The target, inhibitor of vertebrate lysozyme (Ivy) from Sphingopyxis: MTHRRLFTLAALTTLTLAACGDGRRRADASETPAAKSKAAAPSSAPQADTGLQAYVDHFPFDVVNGVAWNDHPAVKAGLAKTVTNAEIRRTIETLAGPSAPIERHEGKLMSWACEAHNCGPHQWSVLIDPSNGATDVCYYNESVNGSRAHWFFAAGTEQWRDGNCQFGED

The starting design, an 84-residue minibinder: MEEALNYLEYVAYKLEFQGSKYPEDADMIKSFLENYDKYVSIIKSGNADLIAEIAEALRGSAKSERLQRMLGRLVAYLEKLAAQ

Computed backbone of the complex, before any changes:
Amino acid sequence: MTHRRLFTLAALTTLTLAACGDGRRRADASETPAAKSKAAAPSSAPQADTGLQAYVDHFPFDVVNGVAWNDHPAVKAGLAKTVTNAEIRRTIETLAGPSAPIERHEGKLMSWACEAHNCGPHQWSVLIDPSNGATDVCYYNESVNGSRAHWFFAAGTEQWRDGNCQFGED
Amino acid sequence: MEEALNYLEYVAYKLEFQGSKYPEDADMIKSFLENYDKYVSIIKSGNADLIAEIAEALRGSAKSERLQRMLGRLVAYLEKLAAQ
């Protein structure tokens, strides 16, 4: 049985709470101001549809309507807004390893991926509301945080929760 | 080729760490994991006949619906690769 060796080597990643940069971030000063132009009333649900539902049942590396999941503007914008740690964000954005098909999870679209040859110890999930792009991220690096996952939420809060980032059916 | 290898690794991870949720597939899971390195070697070799043999051996090997879907996607990748 050699498969455990494929999944137990950890990449060292320093987990830094992003200090959120104090709003001095430049990358995207207005992460979709159009999303803020609507009243908070629930009646505006479909106005900022991202088109991400087209990716359901596709892998993140599949090209759908000319663009792969990680290259889609709504996904990039969600990651830039939500994941304040630049090293973690770069890891998620530059995925070149194993991944599950994108699936629906509690009203959001979820992608899951991991580092090649280190899948259990270093994995992450991105959950995006397809109607407006609100993005939550689960990031798991056992060599940094042991058995706890680092969560970044669309509201700007962060939590550490026991367990990893594998929640889906796939 | 890289897509097939990436998905194969995902399947191996899923079976290793969550396979106990599918006790009706225990024999298939054990066989898959024991042959994983061989599957990797054959896929990397580009030998279409051997890759097609892997796809055929995996086709219909799962009893649970969840693993049938997962292996069906793997088989589709392998068949596409073998046809090139």
């Amino acid at each position: 049985m050699t498969h455990r060796r494929l999944f137990t080597l950890a990449a060292l990643t320093t987990l830094t709470l992003a200090a959120c940069g104090d709003g001095r971030r430049r990358a995207d000063a207005s992460e979709t101001p159009a999303a803020k132009s609507k009243a908070a009333a629930p009646s505006s649900a479909p106005q900022a549809d991202t088109g991400l539902q087209a990716y359901v049942d596709h892998f993140p590396f599949d090209v759908v309507n000319g663009v792969a999941w990680n290259d889609h503007p709504a996904v990039k914008a969600g990651l830039a807004k939500t994941v304040t740690n630049a090293e973690i964000r770069r890891t998620i954005e530059t995925l070149a390893g194993p991944s599950a098909p994108i699936e629906r999870h509690e009203g959001k679209l979820m992608s899951w991926a991991c580092e090649a040859h280190n899948c259990g110890p270093h994995q992450w999930s991105v959950l995006i509301d397809p109607s407006n792009g609100a993005t939550d991220v689960c990031y798991y690096n056992e060599s940094v945080n042991g058995s706890r996952a680092h969560w970044f939420f669309a509201a700007g809060t962060e939590q550490w929760r026991d367990g990893n980032c594998q929640f889906g059916e796939d | 080729m890289e897509e097939a290898l990436n998905y194969l690794e995902y399947v191996a991870y899923k079976l290793e760490f969550q396979g106990s949720k599918y006790p009706e597939d225990a024999d298939m899971i054990k066989s898959f994991l024991e042959n994983y390195d061989k599957y990797v070697s054959i896929i990397k070799s580009g030998n279409a006949d051997l890759i097609a043999e892997i796809a055929e051996a995996l086709r219909g090997s799962a009893k649970s619906e969840r693993l049938q879907r997962m292996l069906g996607r793997l088989v589709a990748y392998l068949e596409k690769l073998a046809a090139q």

The site on Ivy consisted mostly of loops. It included an aromatic patch at Phe59 and Phe61, the stretch from Gly97 to Pro101, the strand residue Trp112 and the loop around His117. The binder met this surface with helices 1 and 4.

None of these binders was made or assayed, so all structures and binding effects are computed. Each variant was compared with the baseline, the best design up to that point.

## Variant 1: E9P + Y77K

In helix 1, Glu9 lay against Ivy's Pro98 and Ala116 and hydrogen-bonded to its His117 backbone. Tyr77, in helix 4, touched Ivy's Phe59 and Phe61. Replacing both was predicted to impair binding, and no reliable complex emerged. Proline may have strained the helix, while lysine was probably a poor substitute for an aromatic ring.

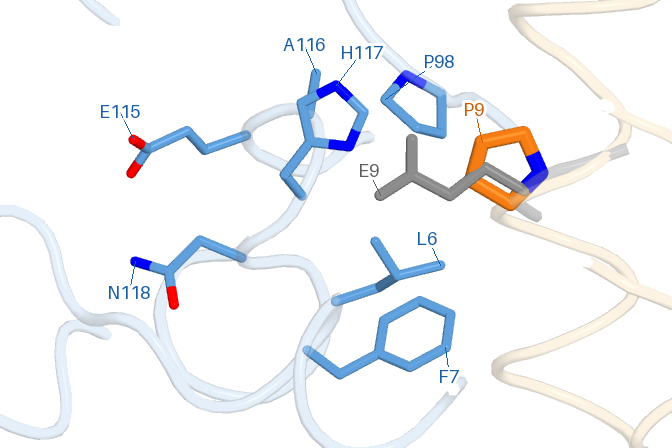
E9P overlaid on the earlier pose, with the old side chain gray, the new one orange and Ivy residues, including Pro98 and His117, blue. Here and below, any dashes link polar atoms that lie close in one sampled model; a bond that most other predictions lack is treated as absent in the text.

## Variant 2: E9G + E16T

Glycine removed the side chain that reached Ivy's His117, and threonine replaced Glu16, a helix 1 residue that only grazed Ivy's Phe7. This variant was predicted to bind worse. Its placement was uncertain, but Glu9 had more contact to lose, making it the likelier cause.

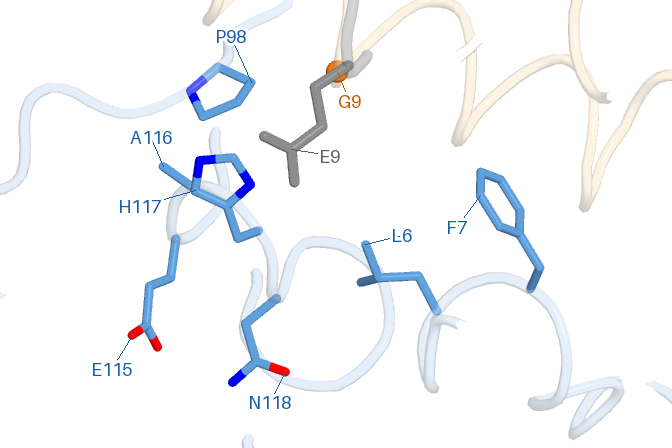
E9G beside Ivy's Pro98, Ala116 and His117.

## Variant 3: E9G + E16Q

Glu9 again became glycine, while the peripheral Glu16 became glutamine, keeping its shape without its charge. The pair was predicted to be deleterious and gave no dependable pose. Getting the same result with a gentler change at position 16 pointed toward the shared E9G, although both variants also removed Glu16's charge.

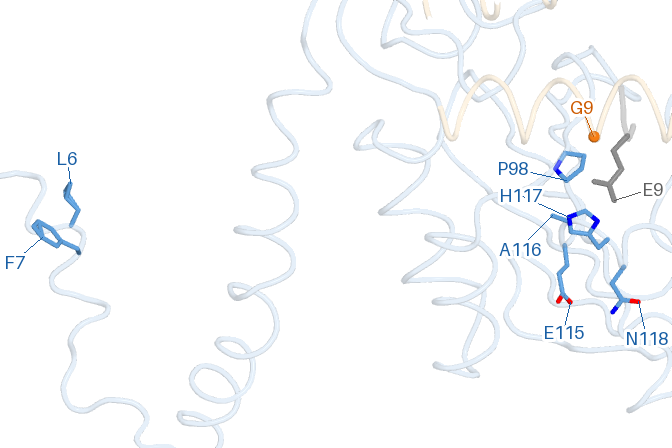
E9G with Ivy's Pro98 and residues Glu115 to Asn118.

## Variant 4: Y13Q + R66K

Tyr13, in helix 1, rested on Ivy's Trp112, Cys119 and Gly120 and hydrogen-bonded to its Gln123. Arg66, in helix 4, formed a salt bridge with Ivy's Asp170. The variant was expected to be a weaker binder and could not be placed reliably. Since lysine preserved the positive charge, losing the broad tyrosine ring seemed the greater cost.

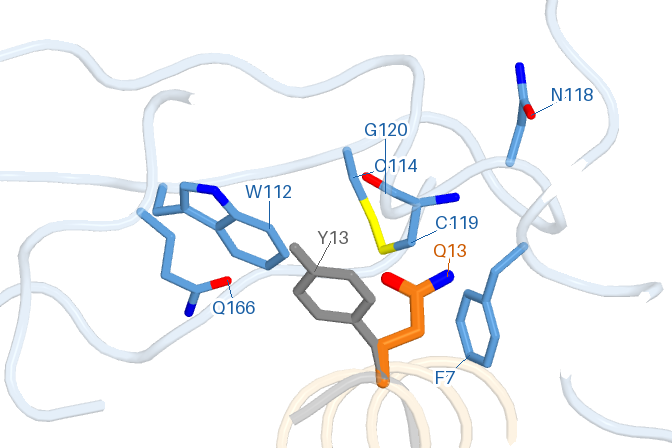
Y13Q overlaid on the earlier pose, near Ivy's Trp112, Cys119 and Gly120.

## Variant 5: Y7F + Y10R

Two helix 1 tyrosines changed: Tyr7, which touched Ivy's Phe59, and Tyr10, which covered its Ser99, Ala100 and Trp112. The replacements were predicted to diminish binding, leaving the bound arrangement unresolved. Y7F removed only a hydroxyl, so the more plausible problem was a charged arginine facing a largely nonpolar surface.

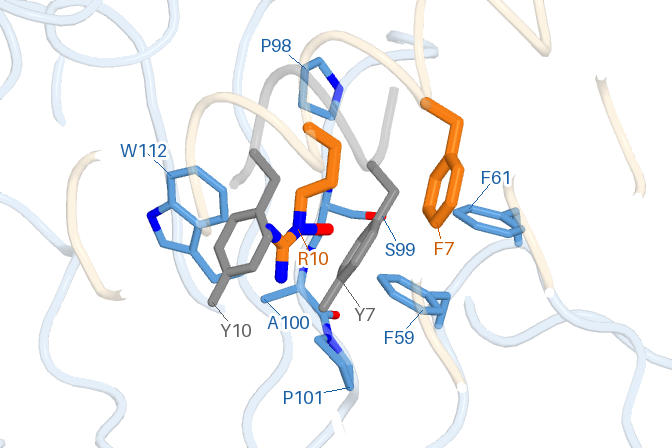
Y10R and Y7F among Ivy's Phe59, Ser99, Ala100 and Trp112.

## Variant 6: Y7W + E9V

Tyr7, beside Ivy's Phe59, grew into tryptophan, and Glu9, the partner of Ivy's His117 backbone, became valine. Binding was predicted to be worse, with no trustworthy pose. Valine's side chain cannot form hydrogen bonds, which may explain the result, though the bulkier tryptophan could also have contributed.

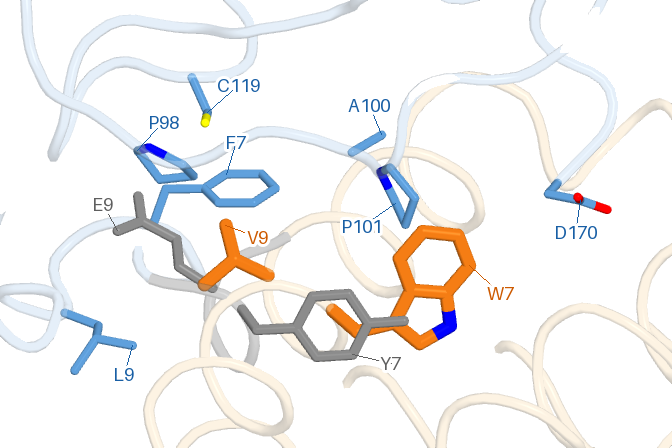
E9V and Y7W with Ivy's Pro98, Ala100, Pro101 and Cys119.

## Variant 7: F17P + L33Q

Phe17, late in helix 1, leaned on Ivy's Phe7, whereas Leu33 in helix 2 had no consistent target contact. Replacing them was predicted to be neutral, and neither change was kept. Neither new residue engaged Ivy steadily. The binder shifted, and its Arg66 traded packing against Ivy's Asp170 for a salt bridge with Glu169. The Phe17 ring therefore looked dispensable.

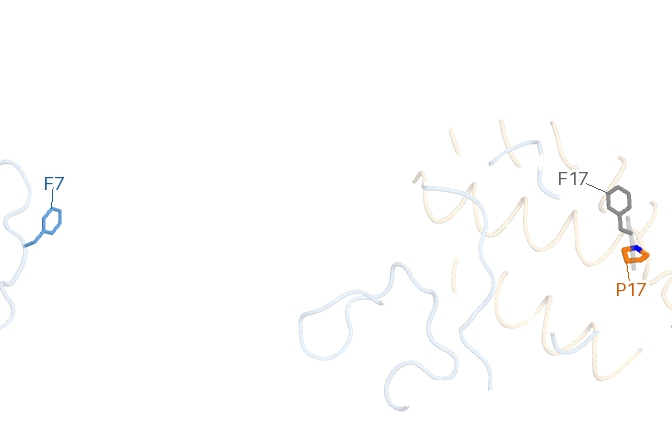
F17P next to Ivy's Phe7.

## Variant 8: E9A + F17L

Alanine trimmed Glu9 back from Ivy's His117 loop, and leucine replaced the ring touching Ivy's Phe7. This combination was predicted to impair binding and yielded no convincing complex. Alanine suits helices well, so the trouble at position 9 probably went beyond helix stability to the loss of glutamate's own interactions.

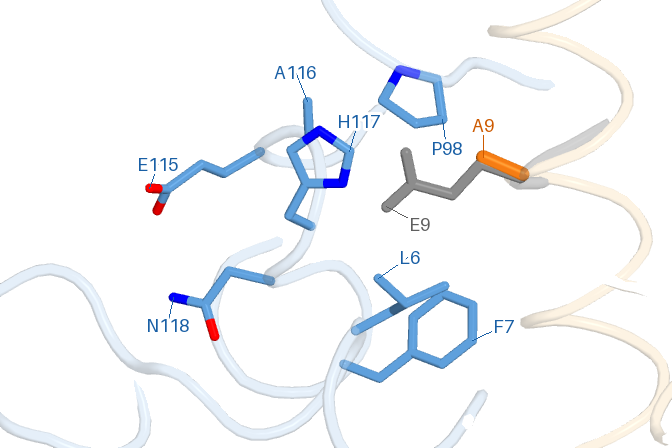
E9A overlaid on the earlier pose, beside Ivy's Pro98, Ala116 and His117.

## Variant 9: K14T + Q18E

In helix 1, Lys14 lay against Ivy's Asp170, and Gln18 brushed its Gln166. Their replacement was expected to give a weaker binder. No clear pose was available to explain why, but removing a positive charge and adding a negative one may have been unfavorable near Ivy's acidic Glu169 and Asp170.

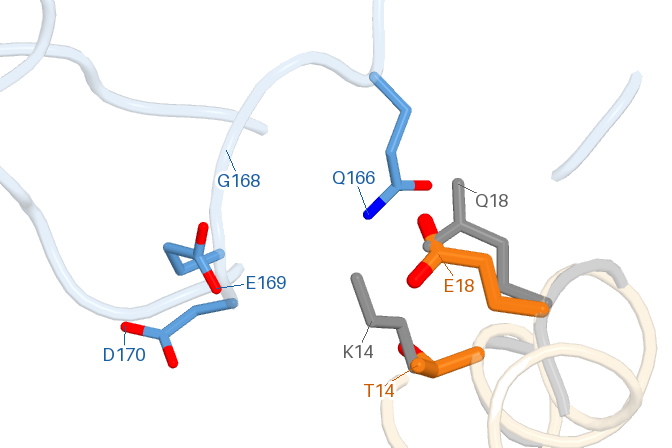
K14T and Q18E overlaid on the earlier pose, with Ivy's Gln166, Glu169 and Asp170.

## Variant 10: K14R + R66H

Lys14 and Arg66 both contacted Ivy's Asp170, the latter through a salt bridge. Changing them was predicted to leave binding about the same, so the baseline stayed. In a shifted pose, Arg14 touched Ivy's Gln166 and hydrogen-bonded to the backbone of its Glu169 and Asp170. His66 lay against both acidic residues and bonded to the Glu169 backbone. These contacts may have offset the lost salt bridge.

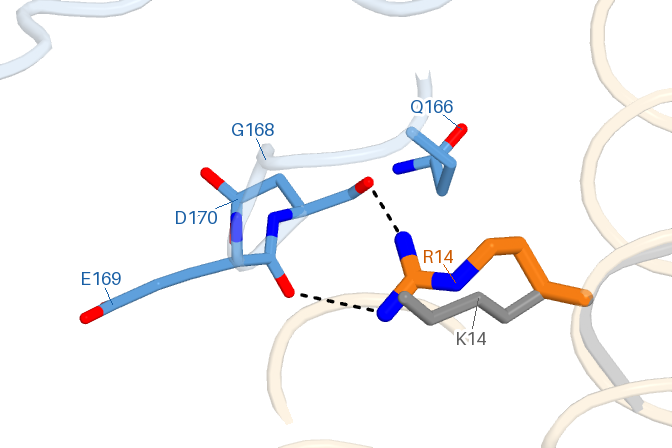
K14R near Ivy's Gln166, Glu169 and Asp170, with the old binder overlaid on the new pose.

## Variant 11: E16L + D37Y

Glu16 only skimmed Ivy's Phe7, and Asp37, in helix 2, made similarly faint contact with its Thr2. Swapping these acids for more hydrophobic residues was predicted to be deleterious. The binder's position became uncertain, and such marginal contacts did not explain the result.

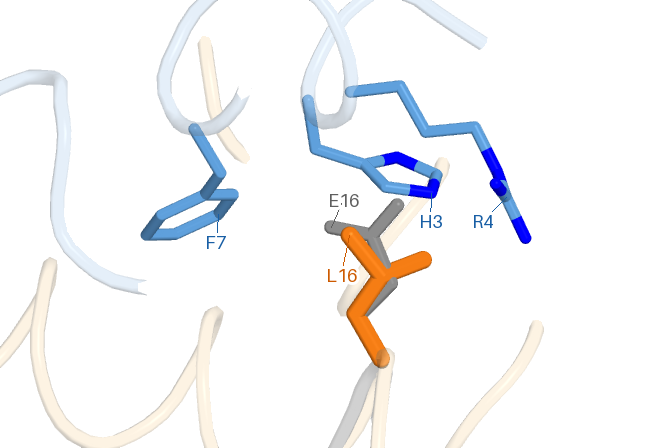
E16L overlaid on the earlier pose, near Ivy's His3, Arg4 and Phe7.

## Variant 12: F17T + R69K

Threonine replaced Phe17, which rested on Ivy's Phe7, and lysine replaced Arg69, a helix 4 residue with no lasting target contact. The pair was predicted to boost binding greatly and became the baseline.

Thr17 hydrogen-bonded to Ivy's Gln166, and Lys69 formed a salt bridge with its Asp57. The binder's Gln18 also settled against Gln166, while Lys14 left Ivy's Asp170. New polar contacts on both helices plausibly secured the binder, although neither replacement was tried alone.

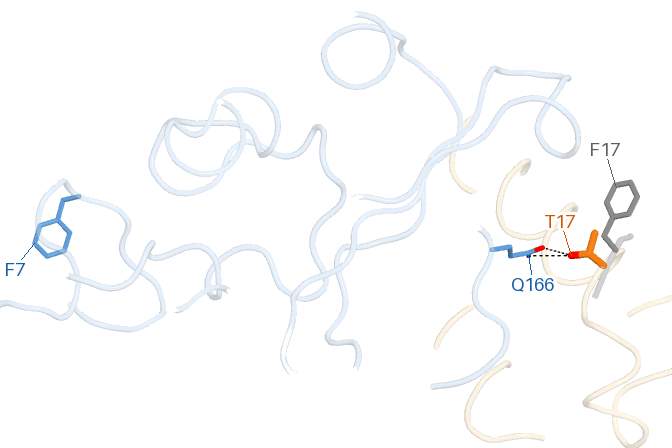
F17T with Ivy's Phe7 and Gln166.

## Variant 13: N6H + Y13W

In the new baseline, Asn6 of helix 1 touched Ivy's Gly97 and Pro98. Tyr13 lay on its Trp112, Cys119, Gly120 and Gln166 and hydrogen-bonded to Gln123. Enlarging both binder residues was predicted to diminish binding.

His6 added contact with Ivy's Ala96, and Trp13 kept the tyrosine's packing partners but bonded to Gln166 instead of Gln123. The binder moved, and its Gln18 lost hold of Ivy's Gln166. Tyrosine's size and hydroxyl may have suited this spot better than a larger ring.

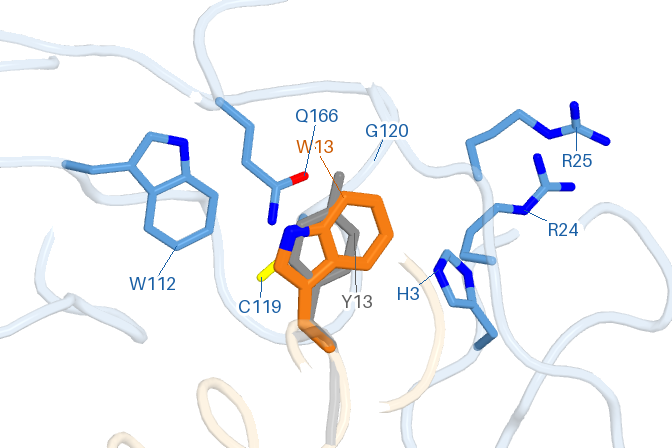
Y13W by Ivy's Trp112, Cys119 and Gln166, with the old binder overlaid on the new pose.

## Variant 14: K14R + R73F

Lys14 now only grazed Ivy's Gln166 and Phe167. Arg73, in helix 4, lay across Ivy's Asp57, Phe59 and Pro101, with a salt bridge to Asp57 and a hydrogen bond to its backbone. This variant was predicted to bind far better, and both replacements were carried forward.

Arg14 made only glancing contacts, while Phe73 kept the same packing partners without the polar bonds. A ring probably suited Ivy's Phe59 and Pro101 better, especially with the binder's Lys69 already pairing with Asp57. A contribution from K14R could not be excluded.

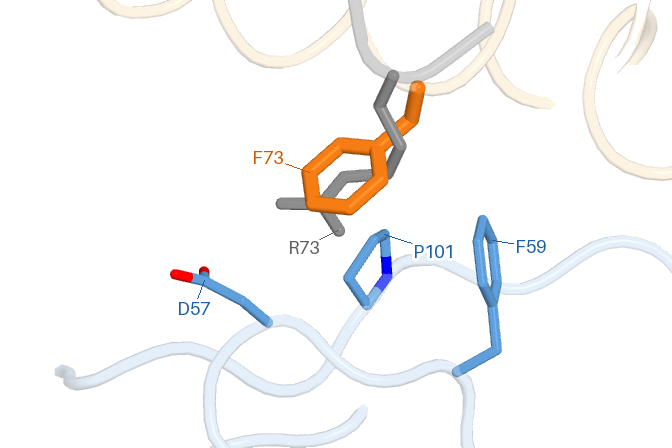
R73F against Ivy's Asp57, Phe59 and Pro101.

## Variant 15: E9V + L67I

Glu9 now touched Ivy's Pro98, Ala116 and Cys119 and hydrogen-bonded to both the backbone and side chain of its His117. Leu67, in helix 4, scarcely reached Ivy's Asp170. The replacements were predicted to impair binding severely.

Val9 retained only Pro98. As the binder shifted, its Asn6, Tyr10 and Arg66 lost contact with Ivy's Gly97, Ser99 and Glu103, respectively. This suggested that Glu9 helped hold the whole interface in register.

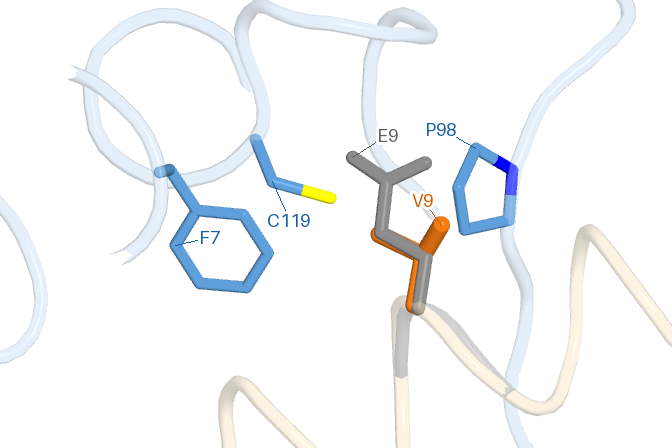
E9V near Ivy's Pro98 and Cys119, with the old binder overlaid on the new pose.

## Variant 16: R66H + F73Y

In the baseline, Arg66 formed a salt bridge with Ivy's Glu103, and Phe73 sat on its Asp57, Phe59 and Pro101. The variant was expected to be a weaker binder.

In an altered pose, His66 merely brushed Ivy's Glu169. Tyr73 stayed on Phe59 and Pro101 and hydrogen-bonded to the Asp57 backbone, while the binder's Tyr7 lost contact with Pro101. The missing salt bridge, the added hydroxyl or both may have been responsible.

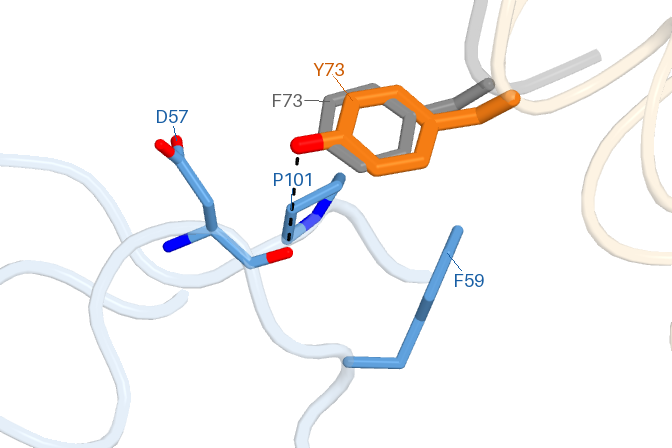
F73Y beside Ivy's Asp57, Phe59 and Pro101.

## The overall best design

Variant 14 carried K14R + F17T + R69K + R73F and was predicted to bind far better than the start, with a confidently modelled interface.

Its sequence: MEEALNYLEYVAYRLETQGSKYPEDADMIKSFLENYDKYVSIIKSGNADLIAEIAEALRGSAKSERLQKMLGFLVAYLEKLAAQ

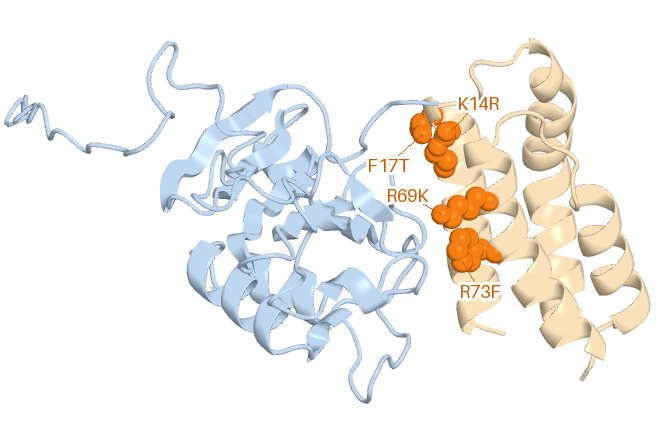
The whole final complex, with Ivy pale blue, the binder pale orange and the side chains that differ from the start as orange spheres.

## What Ivy wants from a binder

Because replacements came in pairs, preferences at single positions remained inferences. On helix 1, the predictions favored a glutamate at position 9, long and polar enough to bond with Ivy's His117; every variant lacking it fared worse. They also favored Tyr10 and Tyr13 against Ivy's Trp112, with Tyr13 bonding to its Gln123, and a small polar threonine at position 17 facing its Gln166. Position 14 accepted lysine or arginine.

On helix 4, the predictions favored Arg66 and Lys69 as positive partners for Ivy's Glu103 and Asp57. A nonpolar ring at position 73 covered Ivy's Phe59 and Pro101, with the binder's Tyr7 and Tyr77 also gathered around Phe59.

The predictions argued against shortening the binder's Glu9, exchanging its interface tyrosines for charged or flexible polar residues, enlarging Tyr13, or making it more negative beside Ivy's acidic tail.